# Editing a minibinder against a Clan AA aspartic protease

The target is a Clan AA aspartic protease, possibly a single domain of it.

Target sequence: MAVRVKVRLKALKGKKETIEEIALLNTGYESKEPEIVIPKETAEKLGLWPHLPDGTEVGDYEVGGGGKVRVYYIENCLEIQVLTEDTVSNPILVSAVIMEGEKEVLLSDKSISALQIVLEDAGKGIWRFKKEEKLRKSYSL

Starting minibinder: VATLEELIELFEKNPEEIEKIYSKFSGPDPRSHINGYSLSISSRASALAKYFKKNFGVSTSEVLFYWDEFDKEIEKVFEELQ

Predicted starting complex, target first:
Amino acid sequence: MAVRVKVRLKALKGKKETIEEIALLNTGYESKEPEIVIPKETAEKLGLWPHLPDGTEVGDYEVGGGGKVRVYYIENCLEIQVLTEDTVSNPILVSAVIMEGEKEVLLSDKSISALQIVLEDAGKGIWRFKKEEKLRKSYSL
Amino acid sequence: VATLEELIELFEKNPEEIEKIYSKFSGPDPRSHINGYSLSISSRASALAKYFKKNFGVSTSEVLFYWDEFDKEIEKVFEELQ
């Protein structure tokens, strides 16, 4: 079982849309600064695709078997907050990686930490906010 | 004005400025890793898109969507100028 949380994403560039998505916490996603992968469809909802902001960079994610996936990198373009049944986390600034073919929003290790998320039992989908004792379950449905 | 051929034509009119961009900005560098696989980003495309937008009104998306082919043509022209 993986840990998923509901998030609010607010674009700071482009048409500056705000949306809600389900995000996967991915501790194997290692970045220098808070960074998230977003599907192309999510980027469209945010107003970041197909009209890419100035300063957008292009690259590739190299997968097993020698395959490459085209990505577009937009530095510091989103605010992200975790939404729960009783609270909304403080927003953090993240960079976005638009990845065609991806179907989920993925949060990097730095994003998980900046959102003050503690994984209590990742295998059981149990998490909490750092300064809280309340245990929360992975978003399902 | 955003076909690959149109971008190449604009490049051929201004090769020295584009060469400055290529020499100043890096090719692919690892920026992050996802499950042990590298995500590598090149700053050349962004710099070139900024130049084309400022000087020719070409959108960022137009340059970035054709990047693979356009980058290959740029390197080919620079080899011929040697």

All structures and effects described here are computed, and none has been confirmed by experiment.

## Round 1: H33→F and W67→M

Binder H33, in strand 1, makes a main-chain hydrogen bond with target E30, while W67, in helix 4, rests against target V58. The pair of edits is predicted to be deleterious, so the starting design remains the baseline. F33 keeps the hydrogen bond, but M67 only grazes V58. Losing the broad indole surface may be the cost, though the two edits cannot be separated.

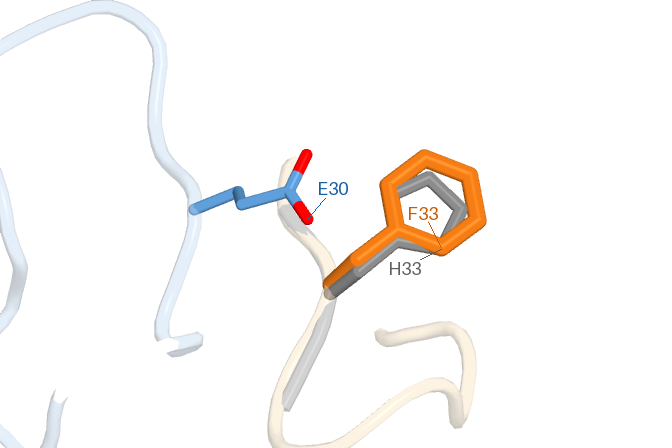
H33→F beside target E30, with the old side chain in gray, the new one in orange and target residues in blue. The close-ups each come from a single predicted structure, whose polar contacts are dashed; a bond that most other predictions lack is treated as absent in the text.

## Round 2: N35→D

Binder N35 lies in the loop between the strands, its backbone hydrogen-bonded to that of target G28. The edit is predicted to be neutral and is not kept. D35 makes the same bond, probably because aspartate closely matches asparagine in shape and backbone preferences.

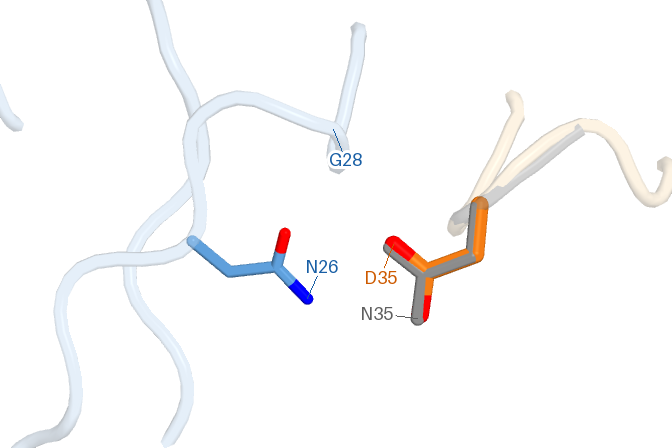
N35→D with target N26 and G28.

## Round 3: I34→R

In binder strand 1, I34 nestles against target Y29 and Y61 and has a backbone hydrogen bond to Y61. The result is a large predicted loss. R34 still touches Y29 but gives up Y61, and the neighboring bond from binder N35 to target G28 disappears. A long, charged side chain seems poorly suited to this aromatic patch.

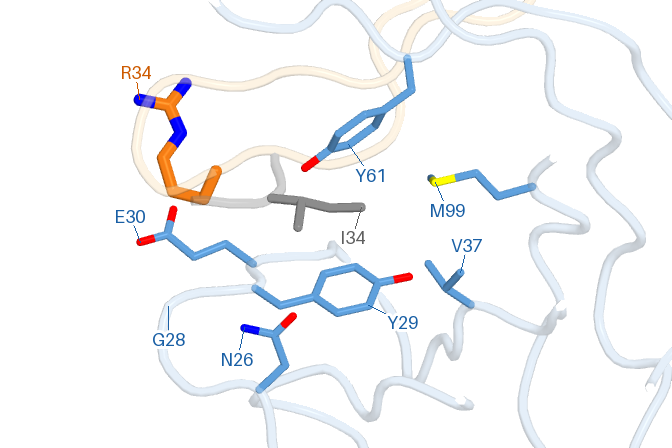
I34→R among target residues including Y29, V37, Y61 and M99.

## Round 4: S32→Q and N35→L

Binder S32, in strand 1, touches target S31 and hydrogen-bonds to target E35, while N35 holds the loop against target G28. The calculation strongly disfavors the combination. The binder cannot be placed reliably, so there are no new contacts to read. Glutamine may be too long for the serine's site, or leucine may suit the loop poorly.

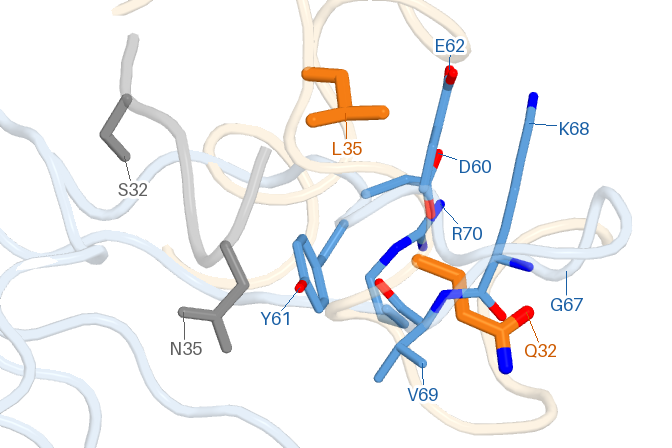
S32→Q and N35→L laid onto the baseline pose, with target residues including D60, Y61, E62 and R70.

## Round 5: Y37→F

Y37, in binder strand 2, lies along target Y61, E62, V63 and G64. The predicted effect is neutral, and the baseline keeps tyrosine. F37 covers the same stretch, suggesting that the ring does the work and the hydroxyl is dispensable.

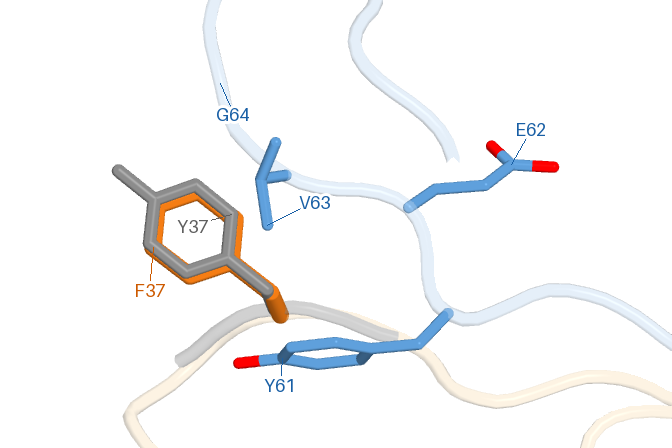
Y37→F with target Y61, E62, V63 and G64.

## Round 6: S38→I and W67→K

Binder S38 pairs its strand 2 backbone with target E62, and W67 covers target V58. The predicted effect is strongly negative. No trustworthy binding arrangement emerges. As in round 1, the tryptophan is gone, which hints that V58 prefers a large nonpolar partner, but I38 could equally be responsible.

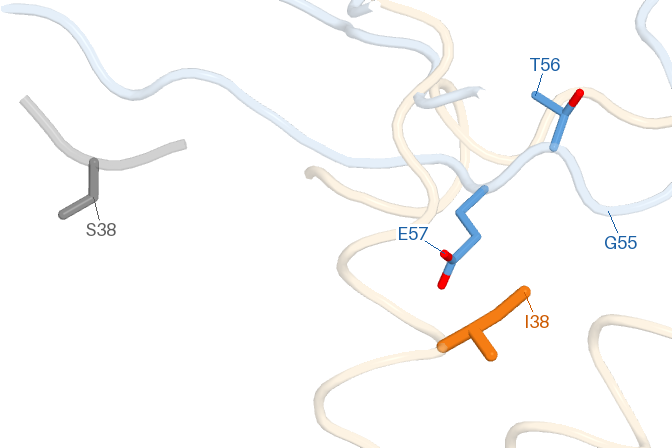
S38→I laid onto the baseline pose, with target G55, T56 and E57.

## Round 7: F65→L

From binder helix 4, F65 reaches a hydrophobic patch formed by target W49, P50, L52 and Y72. The calculation is essentially indifferent to the edit, which is not adopted. L65 retains only W49. The contacts do not explain why so much packing can go at no apparent cost.

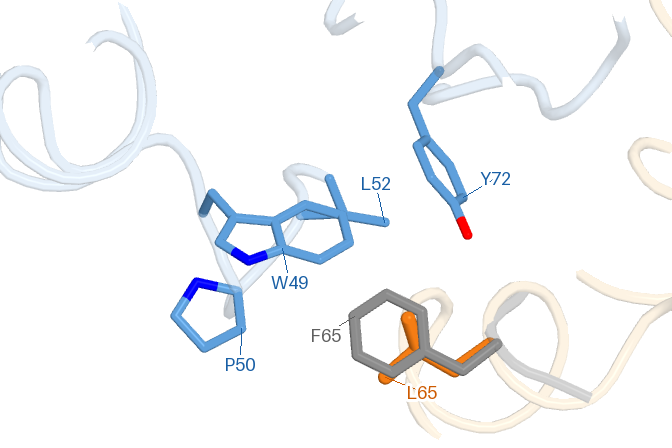
F65→L with target W49, P50, L52 and Y72.

## Round 8: R31→N

Binder R31, in strand 1, forms a salt bridge with target E57. The edit is predicted to be neutral, leaving the baseline unchanged. N31 instead hydrogen-bonds to target E35 and touches target Y73, which may make up for the lost charge pair.

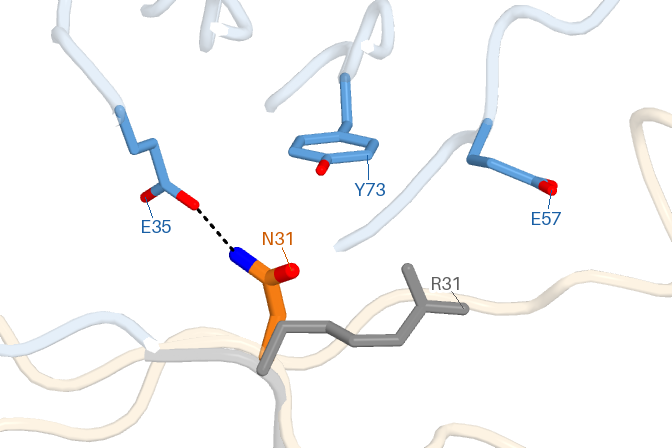
R31→N with target E35, E57 and Y73.

## Round 9: I34→L and K53→Y

Binder I34 sits against target Y29 and Y61, and K53, in helix 3, touches target D54 and forms a salt bridge with it. Together the edits bring a large predicted loss. The binder's position becomes too uncertain to interpret. Leucine lacks the β-branching that favors a strand, and tyrosine cannot supply the positive charge, so either might contribute.

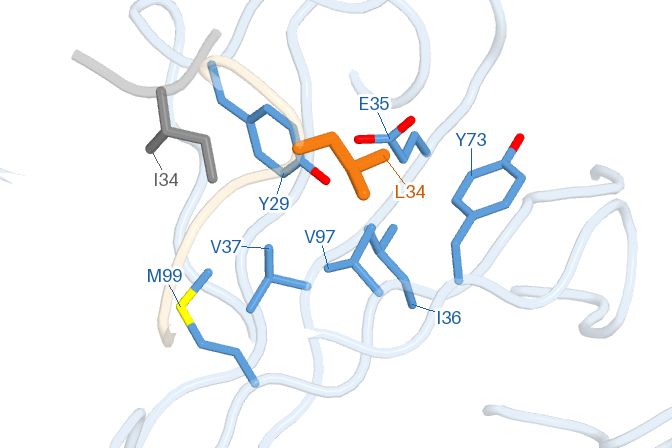
I34→L laid onto the baseline pose, with target residues including Y29, V37, V97 and M99.

## Round 10: L39→W

Binder L39 points from strand 2 toward target V71 and V97. The edit is predicted to be strongly deleterious. W39 keeps both valines and adds target Y61 and Y73, but binder I41 loses Y73 and F65 loses target Y72. The indole probably overfills the site and displaces other packing, so touching more residues need not mean a better fit.

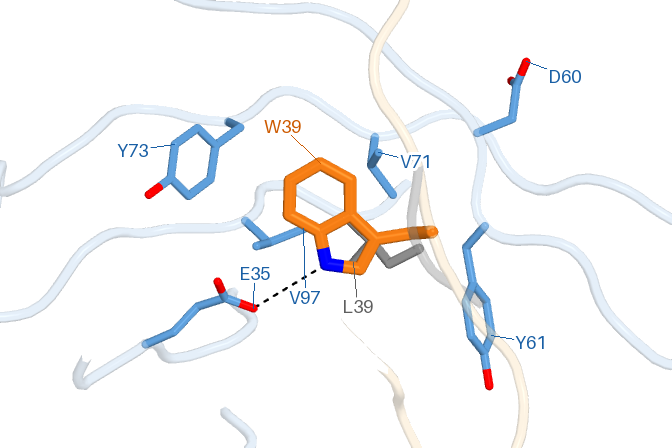
L39→W with target residues including Y61, V71, Y73 and V97.

## Round 11: S38→P and S42→Y

Both serines belong to binder strand 2 and pair with the target through the main chain, S38 with E62 and S42 with V58. The predicted effect is positive, and the variant becomes the baseline with both edits.

Both backbone bonds survive. P38 now also leans on E62, while Y42 lies across target V58, G59 and D60 and hydrogen-bonds to D60. Proline may stiffen the start of the strand, and tyrosine covers surface that serine could not, but their individual shares are unknown.

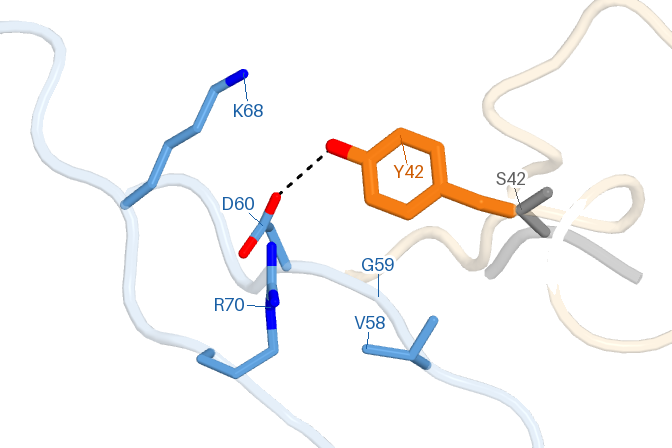
S42→Y with target residues including V58, G59 and D60.

## Round 12: S32→N

Binder S32 touches target S31 and hydrogen-bonds to target E35. This edit is disfavored by the calculation. N32 preserves both interactions, although binder I41 slips away from target V58. The local contacts offer no explanation, but a preference for a small residue would also fit round 4.

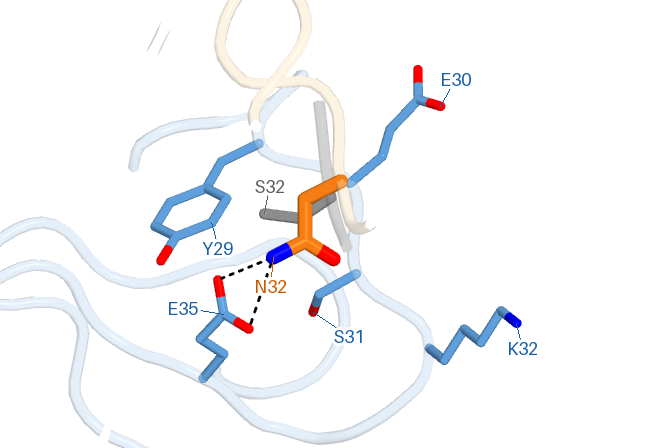
S32→N with target residues including S31 and E35.

## Round 13: S40→T and K53→D

Binder S40, in strand 2, shares a main-chain hydrogen bond with target D60, and K53 pairs with the charge of target D54. The outcome is a predicted loss. T40 keeps the backbone bond, but D53 puts one carboxylate close to another, and binder Y37 and P38 lose their packing against target E62. Repulsion is a plausible cause, though the threonine may also matter.

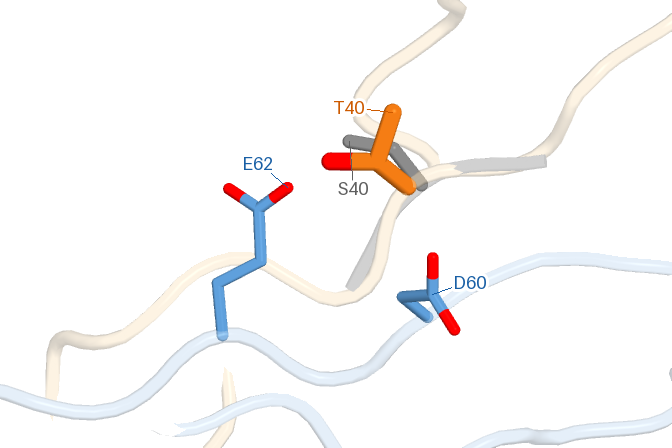
S40→T with target D60 and E62.

## Round 14: Y51→F

Binder Y51, in helix 3, has no persistent contact with the target. Removing its hydroxyl is predicted to be beneficial, and F51 joins P38 and Y42 in the baseline. F51 also stays clear of the target, and some packing elsewhere is lost, so the contacts do not account for the gain. An effect on the binder's own fold is possible.

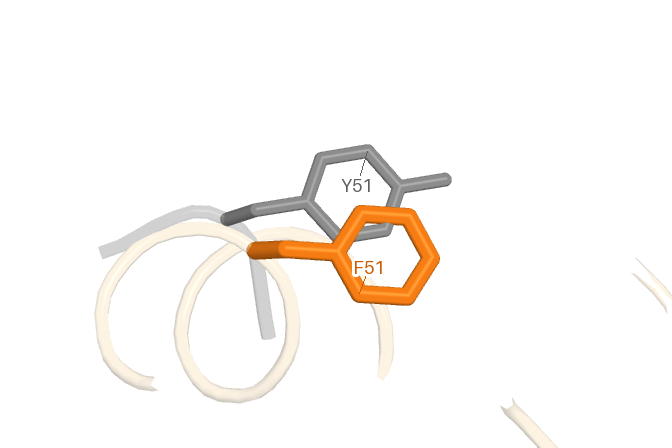
Y51→F, with no target residue close enough to be drawn.

## Round 15: L39→R

Binder L39 meets the nonpolar side chains of target V71 and V97. Arginine here is strongly disfavored by the calculation. R39 forms a salt bridge with target E35 and touches target Y61, V71 and Y73, but leaves V97. As with tryptophan, the side chain is probably too large, and the salt bridge may not repay the cost of placing a charge in a hydrophobic site.

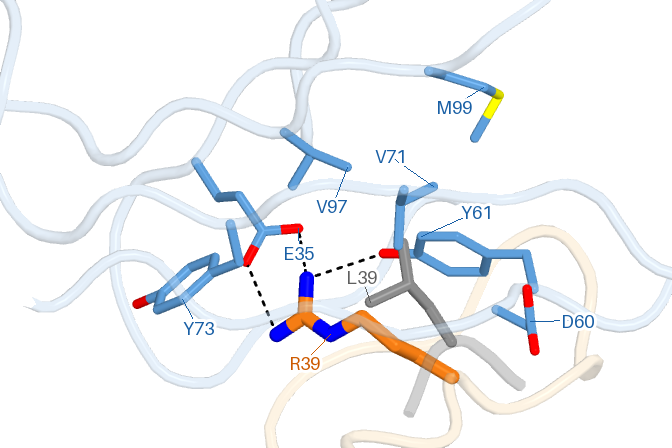
L39→R with target residues including E35, Y61, V71, Y73 and V97.

## Round 16: S40→I

Binder S40 contributes its backbone bond to target D60. The edit is predicted to be deleterious. I40 keeps that bond and reaches target E62, while binder Y37 loses E62 and I41 loses target V58. The threonine variant also parted Y37 from E62, so a β-branched side chain here may crowd its neighbors.

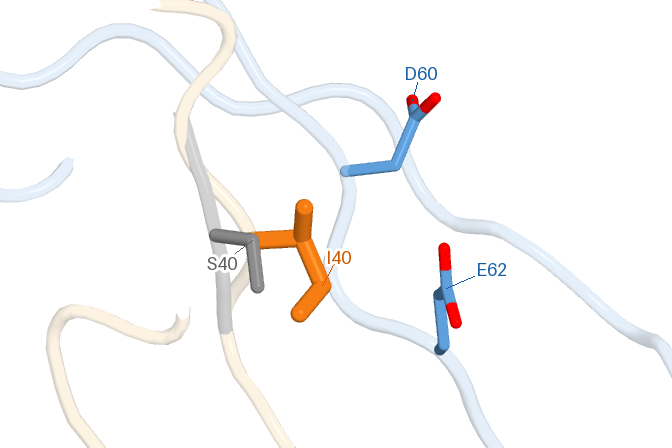
S40→I with target D60 and E62.

## Round 17: Y37→V

The ring of binder Y37 spans the target from Y61 to G64. The predicted effect is strongly negative. V37 finds no lasting contact, the binder shifts, and the backbone bond between binder P38 and target E62 breaks. Since phenylalanine was tolerated, the aromatic ring appears to anchor this end of the strand.

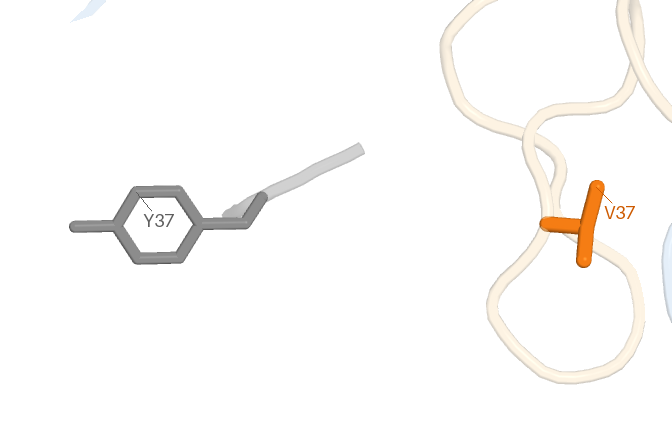
Y37→V with the baseline binder laid onto the new pose, and no target residue close enough to be drawn.

## Round 18: S40→I and F65→L

Binder S40 pairs with target D60, and F65 lies against target W49, P50, L52 and Y72. A large predicted loss follows. I40 again touches target E62, while L65 only brushes W49 and Y72. The loss looks greater than with S40→I alone, although F65→L was neutral on the starting design. The thinner packing may matter more once the strand is disturbed, or on this newer baseline.

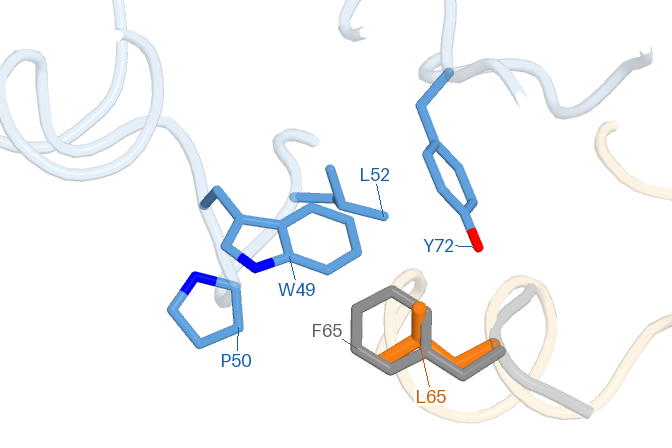
F65→L with target W49, P50, L52 and Y72.

## Round 19: N35→T and F65→W

In this baseline, binder N35 hydrogen-bonds to target N26 as well as the G28 backbone, and F65 occupies the patch around target W49. The pair is predicted to be strongly deleterious. The calculation yields no dependable placement for the binder. Threonine may distort the loop, or tryptophan may be too bulky for the patch, and neither is tested alone.

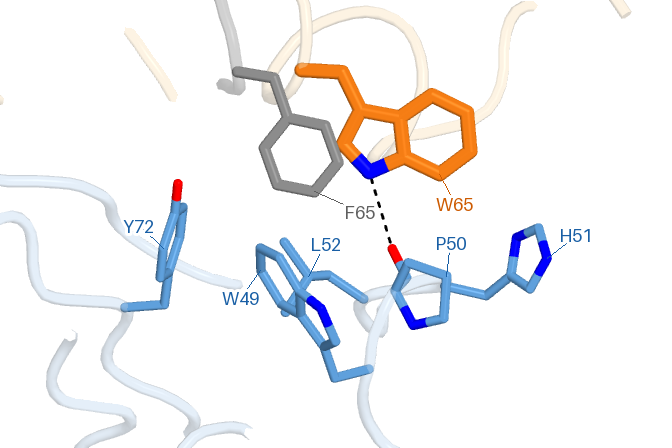
F65→W with target W49, P50, H51, L52 and Y72.

## The resulting design

The best design is the round 14 baseline, carrying S38→P, S42→Y and Y51→F. It shows a large predicted gain over the start, and its interface is modelled with confidence.

Final sequence: VATLEELIELFEKNPEEIEKIYSKFSGPDPRSHINGYPLSIYSRASALAKFFKKNFGVSTSEVLFYWDEFDKEIEKVFEELQ

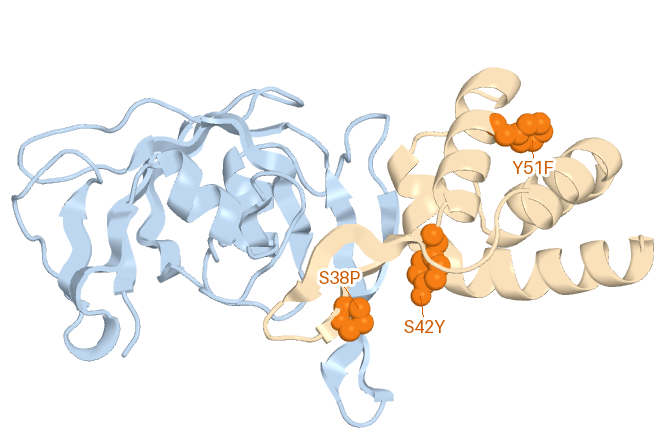
The final complex, with the target in pale blue, the binder in pale orange and the side chains that differ from the start as orange spheres.

## What this target wants from a binder

The predictions favor a binder strand paired along the target's edge, with positions 38, 40 and 42 bonding to the backbone of target E62, D60 and V58. Three binder side chains appear to anchor the strands: I34 against target Y29 and Y61, an aromatic ring at 37 along target Y61 to G64, and a medium-sized aliphatic residue at 39 against target V71 and V97. Proline at 38 and tyrosine at 42 are favored as a pair, and phenylalanine is favored at 51, away from the interface.

Serine is preferred at binder positions 32 and 40, while 35 accepts asparagine or aspartate and 31 accepts arginine or asparagine. On the helices, the predictions support keeping K53 opposite target D54, W67 over target V58 and F65 beside target W49, though this evidence comes from paired edits.

The calculation disfavors arginine at 34 or 39, tryptophan at 39, valine at 37, asparagine at 32 and isoleucine at 40. A negative charge facing target D54 is probably also best avoided.